The target is a bacterial RTX toxin-activating lysine-acyltransferase.

Target sequence: MNSRPPPADQQIGYFEALGMLTELALHSALHRNWFVADIGINLVPALRTGQCKIYFDEHRMPTSFATWALVHDDDHKALRNHGRTPPPDRWASGAHLWFIDVVAPFGNVREIVRDLQRRHFPHLPVAHAVRRNVDGSMRRIQTWHNAMARHDQADGGLRPPAGQQAGMPGRSGTLRRQDR

Starting nanobody, numbered sequentially along its chain: QVQLQESGGGLVQAGGSLRLSCAASGRTVSDLIMGWYRQAPGKEREFVATIFYFDLTNYADSVKGRFTISRDNAKNTVYLQMNSLKPEDTAVYYCAAKEVDYTLARPPRLDMDYWGQGTQVTVSS

Here is the predicted structure of the unmutated complex.
């Protein structure tokens, strides 16, 4: 449904993306009551680390977005036990995949999660999210399983692949991941 | 295309300091996620530091408090200031860069998009 990308040559800058996310958030009961500071806590780190995907309809209008963090064990436990969003400098610190916000006022959350797991995190067997009440308090932890994922660790794209030779400009090498 | 050239490596005694530089061309460093990685002989390449948009930074635990990543947009250059060097810091250090794409139109998710050729840092005891 909302999986159509923008035109291949369209580029979305940081401030344009922030505007799109903020506009979409206005159509969400949970997010429309955010303080401005909540944008700084929940959206800004995702955009600064590039851990965000925006979805568009056939008319190239934003319909939904997802943000995520790849965190180490301590922030994983804080999210699981207390619903505590990581501080800005720890959104790309480990291998535990957490969808921080999935906002789909004109889209489909199930299709977004499926898209992310299949296309961007095929090597991760699980992803998590904190499901929140309208007042922001933690309601429960949701976990999605990817039964077809290989048992390789995620590296978040910001860590080197195992065994890759250095000094090969423009080459990304085949990914080989280790558990963390 | 983005090209990255490291400089500033060399031999230094334990406890000393070095500053590595990574000059970028083809793109403005403020529009990229930039990072430093290192590879010691016989070991896998490992993450050292990343600088994201608006100077948000991340460090490996082994270097936190001793190393500082920074950038100078006017010179289109990223730096790694390495203080309190240890023999364990001996490695080839690589500068790397990643383009940000909020549409993720281009699969798959991969490591950094661009890599420099590396500069040797040797820390003697």
């Amino acid at each position: 449904m909302n999986s159509r990308p923008p035109p291949a040559d369209q580029q979305i800058g940081y401030f344009e993306a922030l505007g799109m996310l903020t506009e979409l958030a206005l159509h969400s009961a949970l997010h429309r009551n955010w303080f401005v500071a909540d944008i700084g806590i929940n959206l800004v780190p995702a955009l600064r680390t590039g851990q965000c995907k925006i979805y568009f309809d056939e008319h190239r209008m934003p319909t939904s977005f997802a943000t995520w963090a790849l965190v180490h064990d301590d922030d994983h436990k804080a999210l699981r036990n207390h619903g505590r969003t990581p501080p800005p400098d720890r959104w790309a610190s480990g291998a535990h995949l957490w969808f921080i916000d999935v906002v789909a006022p004109f889209g489909n959350v199930r299709e977004i999660v499926r898209d992310l797991q299949r296309r961007h995190f095929p090597h991760l067997p699980v992803a998590h999210a904190v499901r929140r009440n309208v007042d922001g308090s933690m309601r429960r932890i949701q976990t999605w399983h990817n039964a077809m994922a290989r048992h390789d660790q995620a590296d978040g794209g910001l860590r080197p692949p195992a065994g890759q030779q250095a000094g090969m400009p423009g080459r990304s090498g085949t990914l080989r991941r280790q558990d963390r | 295309q983005v090209q990255l050239q490291e400089s500033g490596g060399g031999l230094v005694q334990a406890g000393g300091s070095l500053r590595l530089s990574c000059a970028a061309s083809g793109r403005t460093v403020s529009d990229l996620i930039m990072g430093w990685y290192r590879q010691a002989p016989g070991k896998e390449r490992e993450f050292v530091a990343t600088i994201f948009y608006f100077d948000l930074t991340n460090y490996a635990d082994s270097v936190k408090g001793r190393f500082t990543i920074s950038r100078d947009n006017a010179k289109n250059t990223v730096y790694l200031q390495m203080n309190s060097l240890k023999p364990e810091d001996t490695a080839v250090y690589y500068c790397a860069a990643k383009e940000v794409d909020y549409t993720l139109a281009r699969p798959p998710r991969l490591d950094m998009d661009y890599w420099g050729q590396g500069t040797q840092v040797t820390v003697s005891s």

The structures and binding effects described here are computed predictions, not experimental measurements.

## Two aromatic rings

What happens when the nanobody takes F54V in CDR2 and Y102T in CDR3? The result is a large predicted loss, so the starting design remains the current lead.

In that design, binder Phe54 rests against target Tyr14, Phe15 and Arg48. Binder Tyr102 nestles among target Ile12, Ala17, Leu47, Cys52 and Ile54, hydrogen bonding to the backbone of Leu47 and pairing its own backbone with that of Ile54. The variant cannot be placed reliably on the target. Its smaller side chains probably leave these largely hydrophobic patches uncovered, though either swap could be responsible.

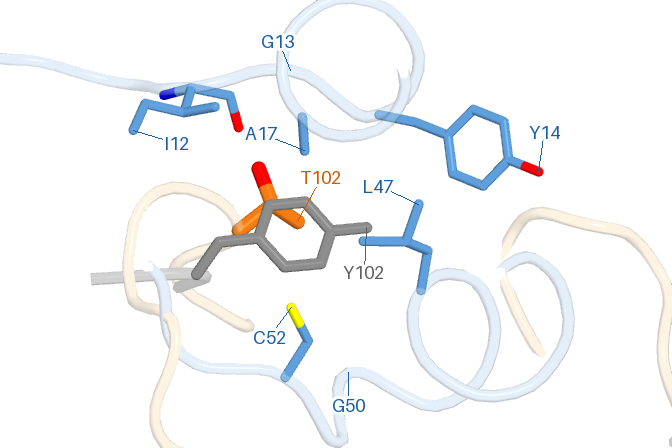
Y102T laid onto the earlier pose, with the old side chain gray, the new one orange and target residues, including Ile12, Ala17 and Leu47, blue. The close-ups each come from a single predicted structure, whose polar contacts are dashed; the text follows the consensus of the predictions, so the two can differ.

## A more positive binder

Does a shift in charge, through N58R in CDR2 and D113T in CDR3, make a difference? Predicted binding is about the same, and neither swap is kept.

Binder Asn58 hydrogen bonds to the backbone of target Ala92. The longer arginine bonds to and lies against both Ala92 and Ser93, while binder position 113 has no stable contact in either form. The pose moves, gaining and losing contacts elsewhere, so the effects may cancel.

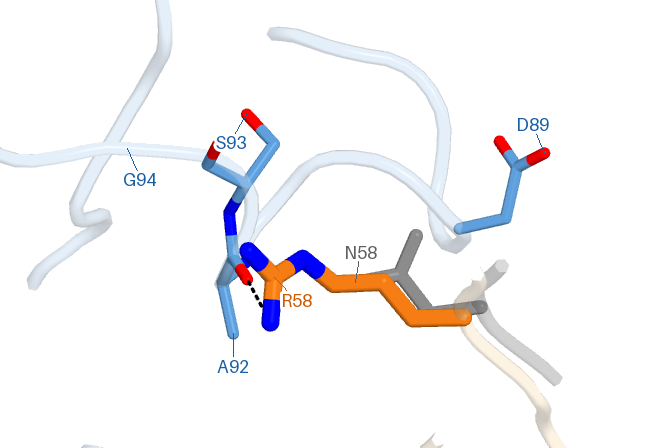
N58R beside target Asp89, Ala92, Ser93 and Gly94.

## Further along CDR3

How do the CDR3 swaps P107L and R109Y fare? Together they are predicted to improve binding, and this variant becomes the current lead.

Binder Pro107 only grazes target Arg119, and binder Arg109 has no lasting partner. The new leucine meets target Leu70 and Phe121, a natural hydrophobic match, while the tyrosine leans on target Ala92 and hydrogen bonds to the backbone of Gly94. As the pose adjusts, binder Ala105 also engages target Trp68 and His120. These additions seem to outweigh contacts lost elsewhere, but the credit belongs to the pair.

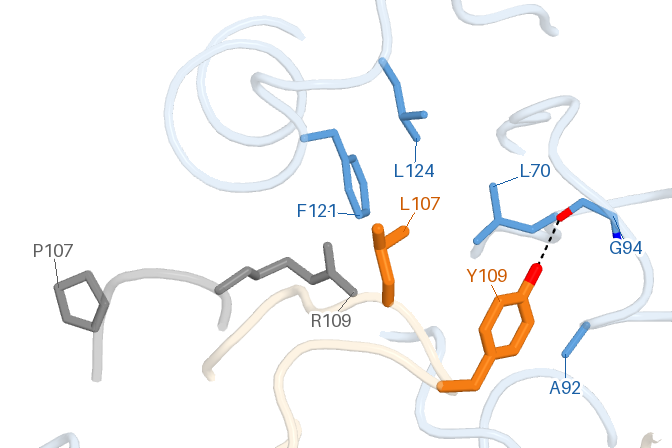
P107L and R109Y near target Leu70, Ala92, Gly94 and Phe121, with the old binder laid onto the new pose.

## Polar side chains at 100 and 108

What comes of making CDR3 more polar with V100T and P108H? The variant scores below the current lead and is set aside.

Binder Pro108 sits against target Gln51, Leu70 and Ala92, whereas histidine finds no consistent contact. Binder Val100 rests on target Gly50, which threonine only brushes. The nanobody adopts a different pose, perhaps because proline's rigid ring helps shape this loop.

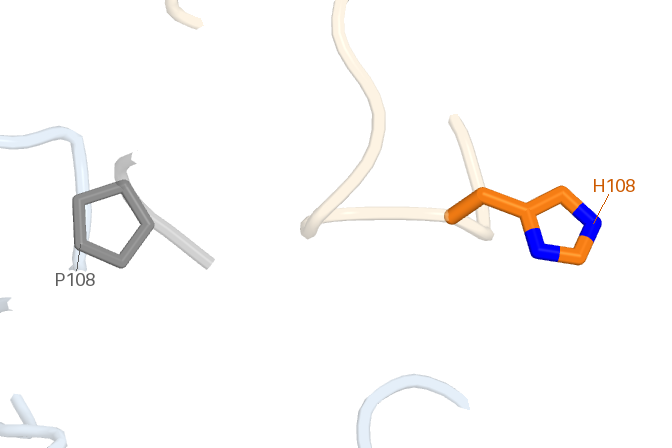
P108H with the old binder laid onto the new pose and no target residue near enough to draw.

## Serine at 53, lysine at 106

What is the effect of Y53S in CDR2 together with R106K in CDR3? Binding is predicted to hold roughly steady, and the current lead stays.

Binder Tyr53 touches target Tyr14 and Arg48, and serine retains only Arg48. At binder position 106, arginine and lysine both skim target Gly50, Trp68 and Phe121. This suggests that the ring at 53 is dispensable.

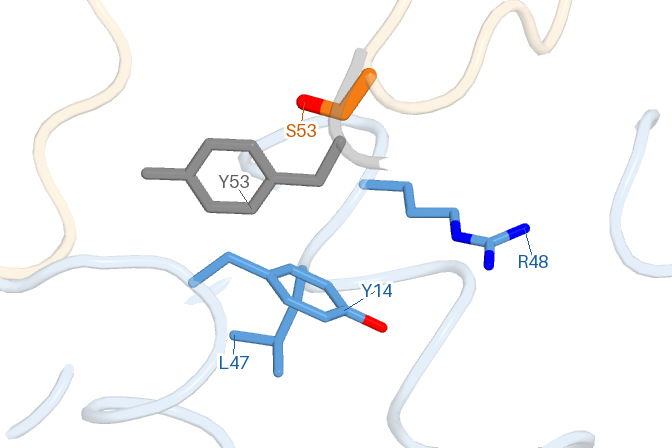
Y53S beside target Tyr14, Leu47 and Arg48.

## Arginines to amides

Does it matter if two arginines become neutral, through R27Q in CDR1 and R106N in CDR3? The variant scores about level with the current lead and is not carried forward.

Binder position 27 has no regular contact before or after. Binder Asn106 settles against target Gly50 and hydrogen bonds to its backbone. Meanwhile, binder Ala105 loses its hydrogen bond to target His120, and binder Leu107 and Pro108 leave target Leu70. The local gain appears to be paid for by the neighbors.

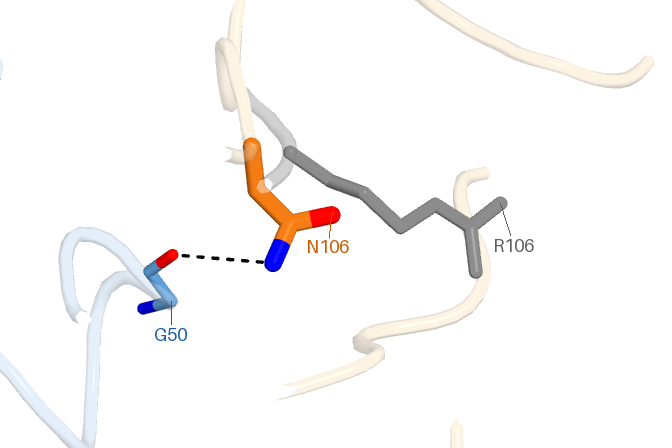
R106N next to target Gly50.

## Tyrosine at 56, glutamate at 102

How does the design respond to L56Y in CDR2 and Y102E in CDR3? It is expected to be a far weaker binder, and both swaps are dropped.

In the current lead, binder Leu56 contacts target Asp89, and binder Tyr102 occupies the patch around target Ile12 and Leu47. No dependable pose emerges for the variant. Glutamate is a plausible culprit, since burying a charge among nonpolar residues means giving up water with little in return.

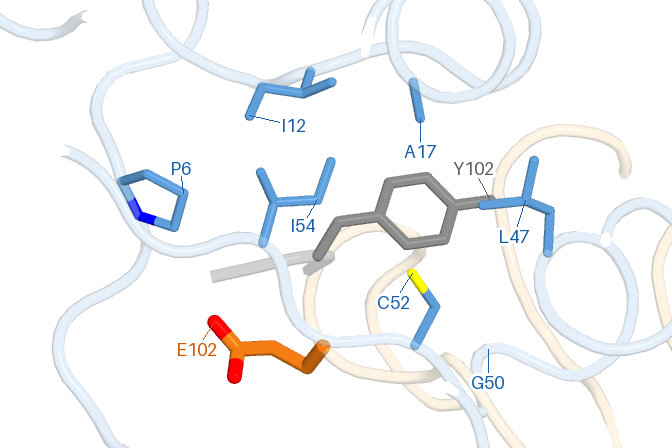
Y102E laid onto the earlier pose, near target Ile12, Ala17, Leu47, Cys52 and Ile54.

## Tyrosine at 54, methionine at 102

What about F54Y in CDR2 combined with Y102M in CDR3? This pair is predicted to diminish binding sharply, leaving the current lead in place.

The first swap adds a hydroxyl to a ring lying against target Tyr14 and Arg48. The second keeps binder position 102 hydrophobic but removes its flat ring and hydroxyl. Without a trustworthy pose the cause is uncertain, but hydrophobicity alone may not be enough at 102.

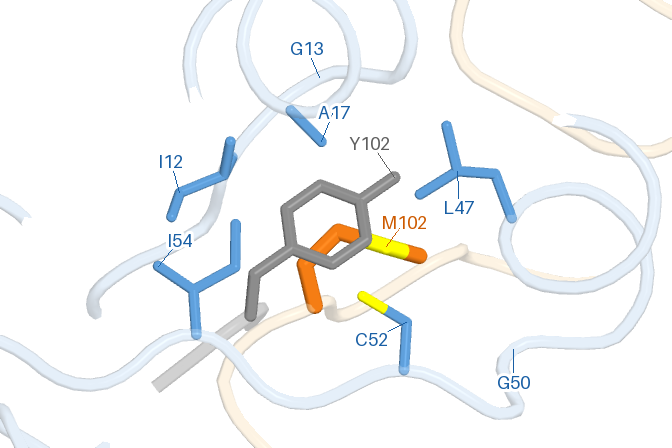
Y102M among target Ile12, Ala17, Leu47, Cys52 and Ile54.

## Tyrosine at 56, serine at 103

How does L56Y do with a different CDR3 partner, T103S? The outcome is a predicted loss, and the variant is discarded.

Binder Tyr56 trades leucine's contact with target Asp89 for Pro88 and Arg48, hydrogen bonding to the latter. Binder Ser103 stays loosely near target Lys53, Ile54 and Phe56 but loses threonine's faint touch on Ile12. These contacts do not readily explain the decline. It is milder than with L56Y and Y102E, however, which adds to the suspicion on that glutamate.

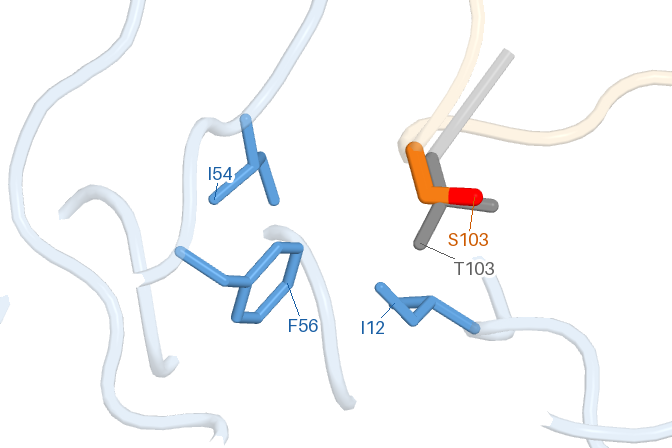
T103S near target Ile12, Ile54 and Phe56.

## A pair in CDR2

Where do F54M and N58D, both in CDR2, leave the nanobody? They are predicted to impair binding, so neither stays.

Methionine keeps binder Phe54's contact with target Arg48 but not with Tyr14. Aspartate loses binder Asn58's hydrogen bond to the backbone of target Ala92, possibly because it lacks asparagine's donor group. Binder Leu107 also slips off target Leu70, and any of these losses could contribute.

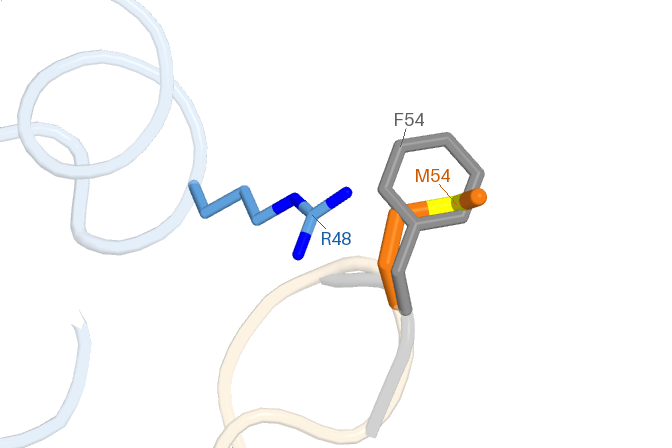
F54M beside target Arg48, with the old binder laid onto the new pose.

## Glycine at 53, isoleucine at 104

What follows from Y53G in CDR2 and L104I in CDR3? The variant scores far below the current lead and goes no further.

Binder Tyr53 lies against target Tyr14 and Arg48, while binder Leu104 just reaches target Cys52, Lys53, Trp68 and His120. The variant's placement is too uncertain to give new contacts. Since serine is tolerated at 53, losing the ring is an unlikely explanation by itself. Glycine may loosen CDR2, or isoleucine may fit CDR3 poorly.

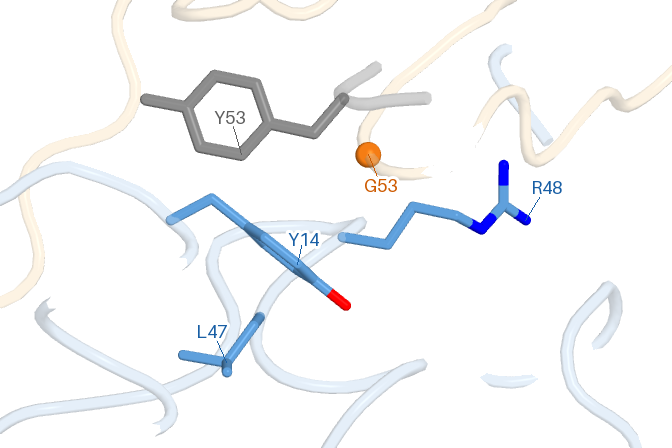
Y53G beside target Tyr14, Leu47 and Arg48.

## Position 108 on its own

What does the single CDR3 swap P108M do? It yields what is expected to be a weaker binder, so proline is retained.

Methionine keeps target Gln51 and reaches Thr49, but gives up Leu70 and Ala92. Binder Leu56 picks up target Pro88 in the shifted pose, apparently without making up the difference. Taken with the histidine variant, this suggests that a compact, rigid residue suits binder position 108.

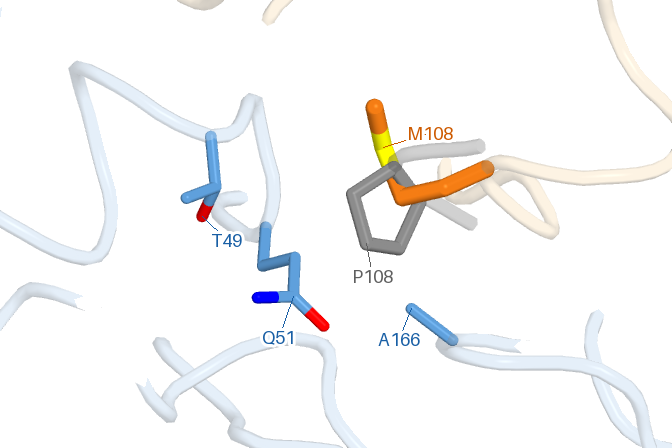
P108M near target Thr49, Gln51 and Ala166, with the old binder laid onto the new pose.

## Lysine to arginine

Does K98R, a conservative swap near the base of CDR3, change anything? It is predicted to boost binding, and the variant takes over as the current lead.

Just before the swap, binder Lys98 has no persistent target contact. Arginine hydrogen bonds to the backbone of target Thr49. The charge is unchanged, so the benefit probably comes from arginine's longer reach and its broad, hydrogen-donating guanidinium group.

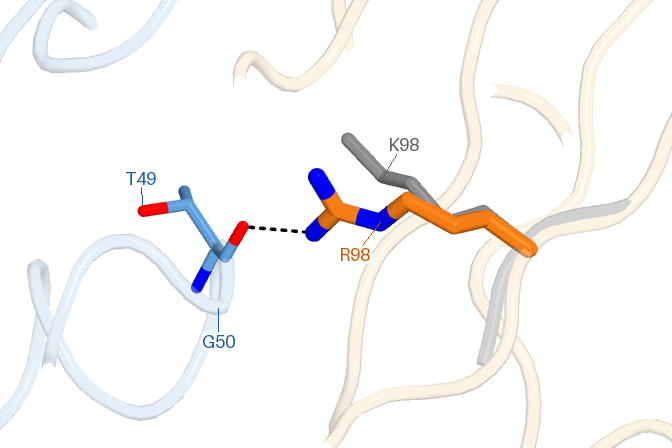
K98R beside target Thr49 and Gly50, with the old binder laid onto the new pose.

## Isoleucine at 52, histidine at 103

How do F52I in CDR2 and T103H in CDR3 play out? They bring a large predicted loss and are left behind.

Binder Phe52 spans target Thr49 and Ala92, and binder Thr103 lightly touches target Ile12, Lys53, Ile54 and Phe56. The variant has no convincing bound arrangement. Isoleucine may be too short to bridge the same gap, or histidine may crowd the target's strand.

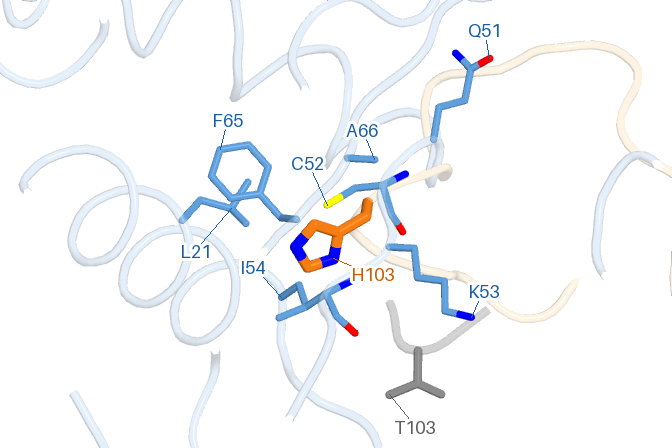
T103H laid onto the earlier pose, near target Gln51, Cys52, Lys53 and Ile54.

## Leucine at 52, tryptophan at 102

What if F52L in CDR2 is paired with Y102W in CDR3? The combination is predicted to impair binding severely, and the current lead stands.

Again, no reliable pose is available. Tryptophan is aromatic, but it is bulkier than tyrosine and may be unable to reproduce the hydrogen bond to target Leu47. Leucine also removes the binder's ring between target Thr49 and Ala92, so tryptophan cannot be singled out.

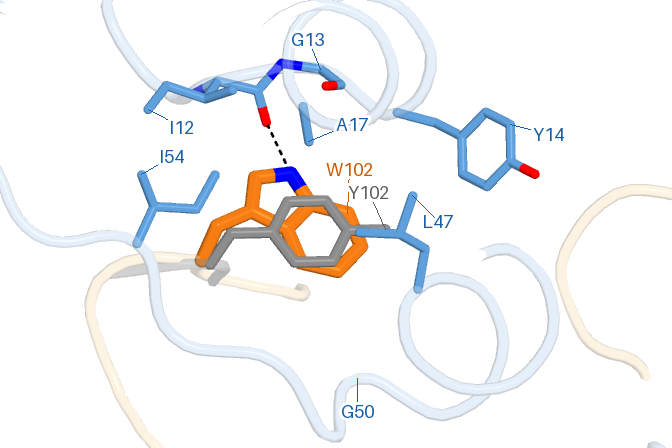
Y102W among target Ile12, Tyr14, Ala17, Leu47 and Ile54.

## Leucine at 53, threonine at 104

What do Y53L in CDR2 and L104T in CDR3 do together? They give a large predicted gain, making this variant the current lead.

Binder Leu53 keeps tyrosine's packing and backbone-to-backbone hydrogen bond with target Arg48, while letting go of Tyr14. Binder Thr104, like the leucine before it, only skims target Cys52, Lys53, Trp68 and His120. The contacts do not account for so large a change. The shifted pose may seat the loops better, but neither swap can be credited alone.

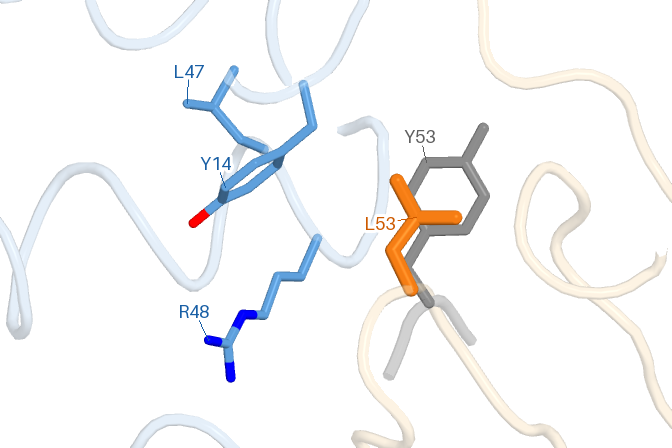
Y53L beside target Tyr14, Leu47 and Arg48.

## Phenylalanine at 53

How does returning a ring to this CDR2 position, with L53F, compare? The variant scores below the current lead, so leucine stays.

Phenylalanine still touches target Arg48, but the backbone pairing disappears, as does the hydrogen bond from binder Arg98 to target Thr49. Binder Trp115 gains a contact with target Met168. Tyrosine at 53 allows both hydrogen bonds in an earlier design, so the cause may be a subtle change in seating more than ring size itself.

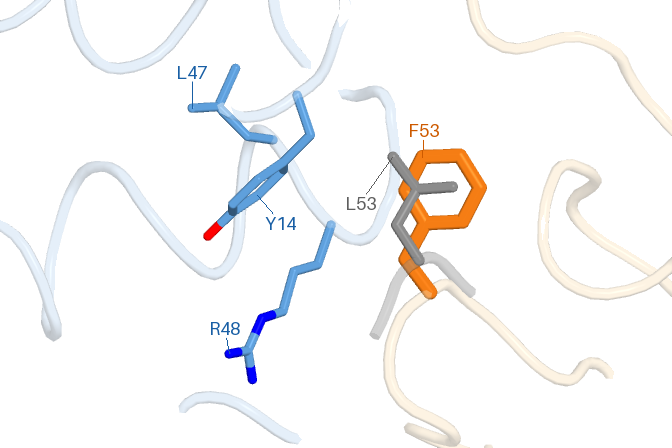
L53F beside target Tyr14, Leu47 and Arg48.

## Leucine at 106

What does the hydrophobic CDR3 swap R106L bring? Predicted binding is essentially unchanged, and the swap is not adopted.

Binder Arg106 grazes target Trp68 and Phe121, and leucine grazes only Trp68. Binder Arg98 loses its bond to target Thr49, and binder Pro108 leaves target Leu70 and Ala92. The lack of a penalty is a reminder that individual modelled contacts do not always track the outcome.

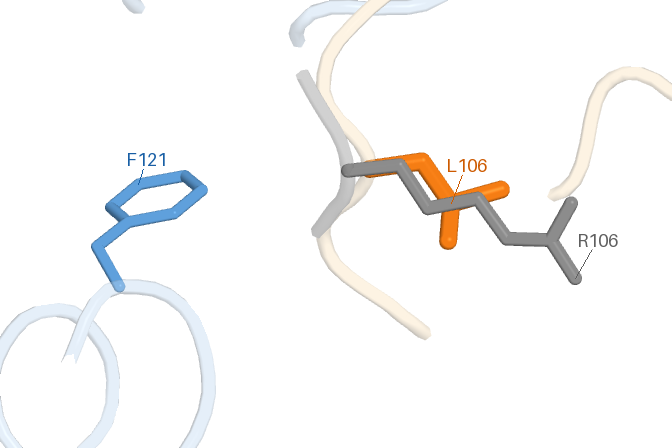
R106L near target Phe121.

## What this target wants

The best design overall carries Y53L, K98R, L104T, P107L and R109Y, and is expected to be a far stronger binder than the starting nanobody.

Final sequence: QVQLQESGGGLVQAGGSLRLSCAASGRTVSDLIMGWYRQAPGKEREFVATIFLFDLTNYADSVKGRFTISRDNAKNTVYLQMNSLKPEDTAVYYCAAREVDYTTARLPYLDMDYWGQGTQVTVSS

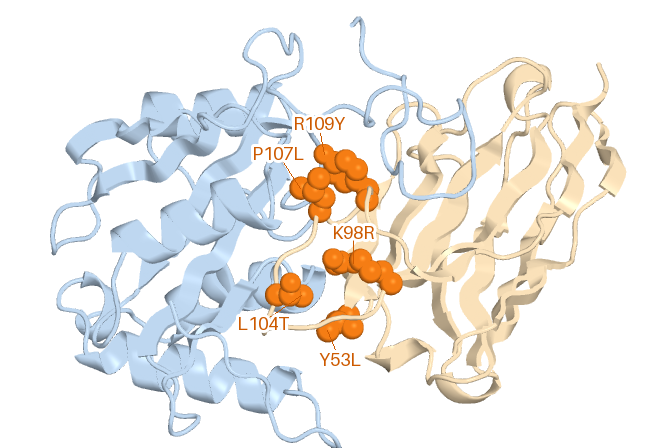
The final complex, with the target pale blue, the binder pale orange and side chains that differ from the start as orange spheres.

The predictions favor tyrosine at binder position 102, where it covers the hydrophobic patch around target Ile12, Ala17, Leu47 and Ile54 and bonds to the target's backbone. Every variant replacing it scores far lower, although each also carries a CDR2 swap. Elsewhere in CDR3, they favor arginine at 98 reaching target Thr49, proline at 108, and the pair of leucine at 107 and tyrosine at 109 against target Leu70, Phe121 and Ala92. Binder position 106 tolerates positive, polar and hydrophobic side chains.

In CDR2, the modelled preference is for phenylalanines at 52 and 54, leucine at 56 and a hydrogen bond donor at 58. Leucine at 53, paired by its backbone with target Arg48, is favored in combination with threonine at 104. The predictions argue against replacing binder Tyr102 or Pro108, or putting phenylalanine at 53. With less certainty, because the swaps come in pairs, they also discourage removing the rings at 52 and 54, or introducing glycine at 53, aspartate at 58 or histidine at 103.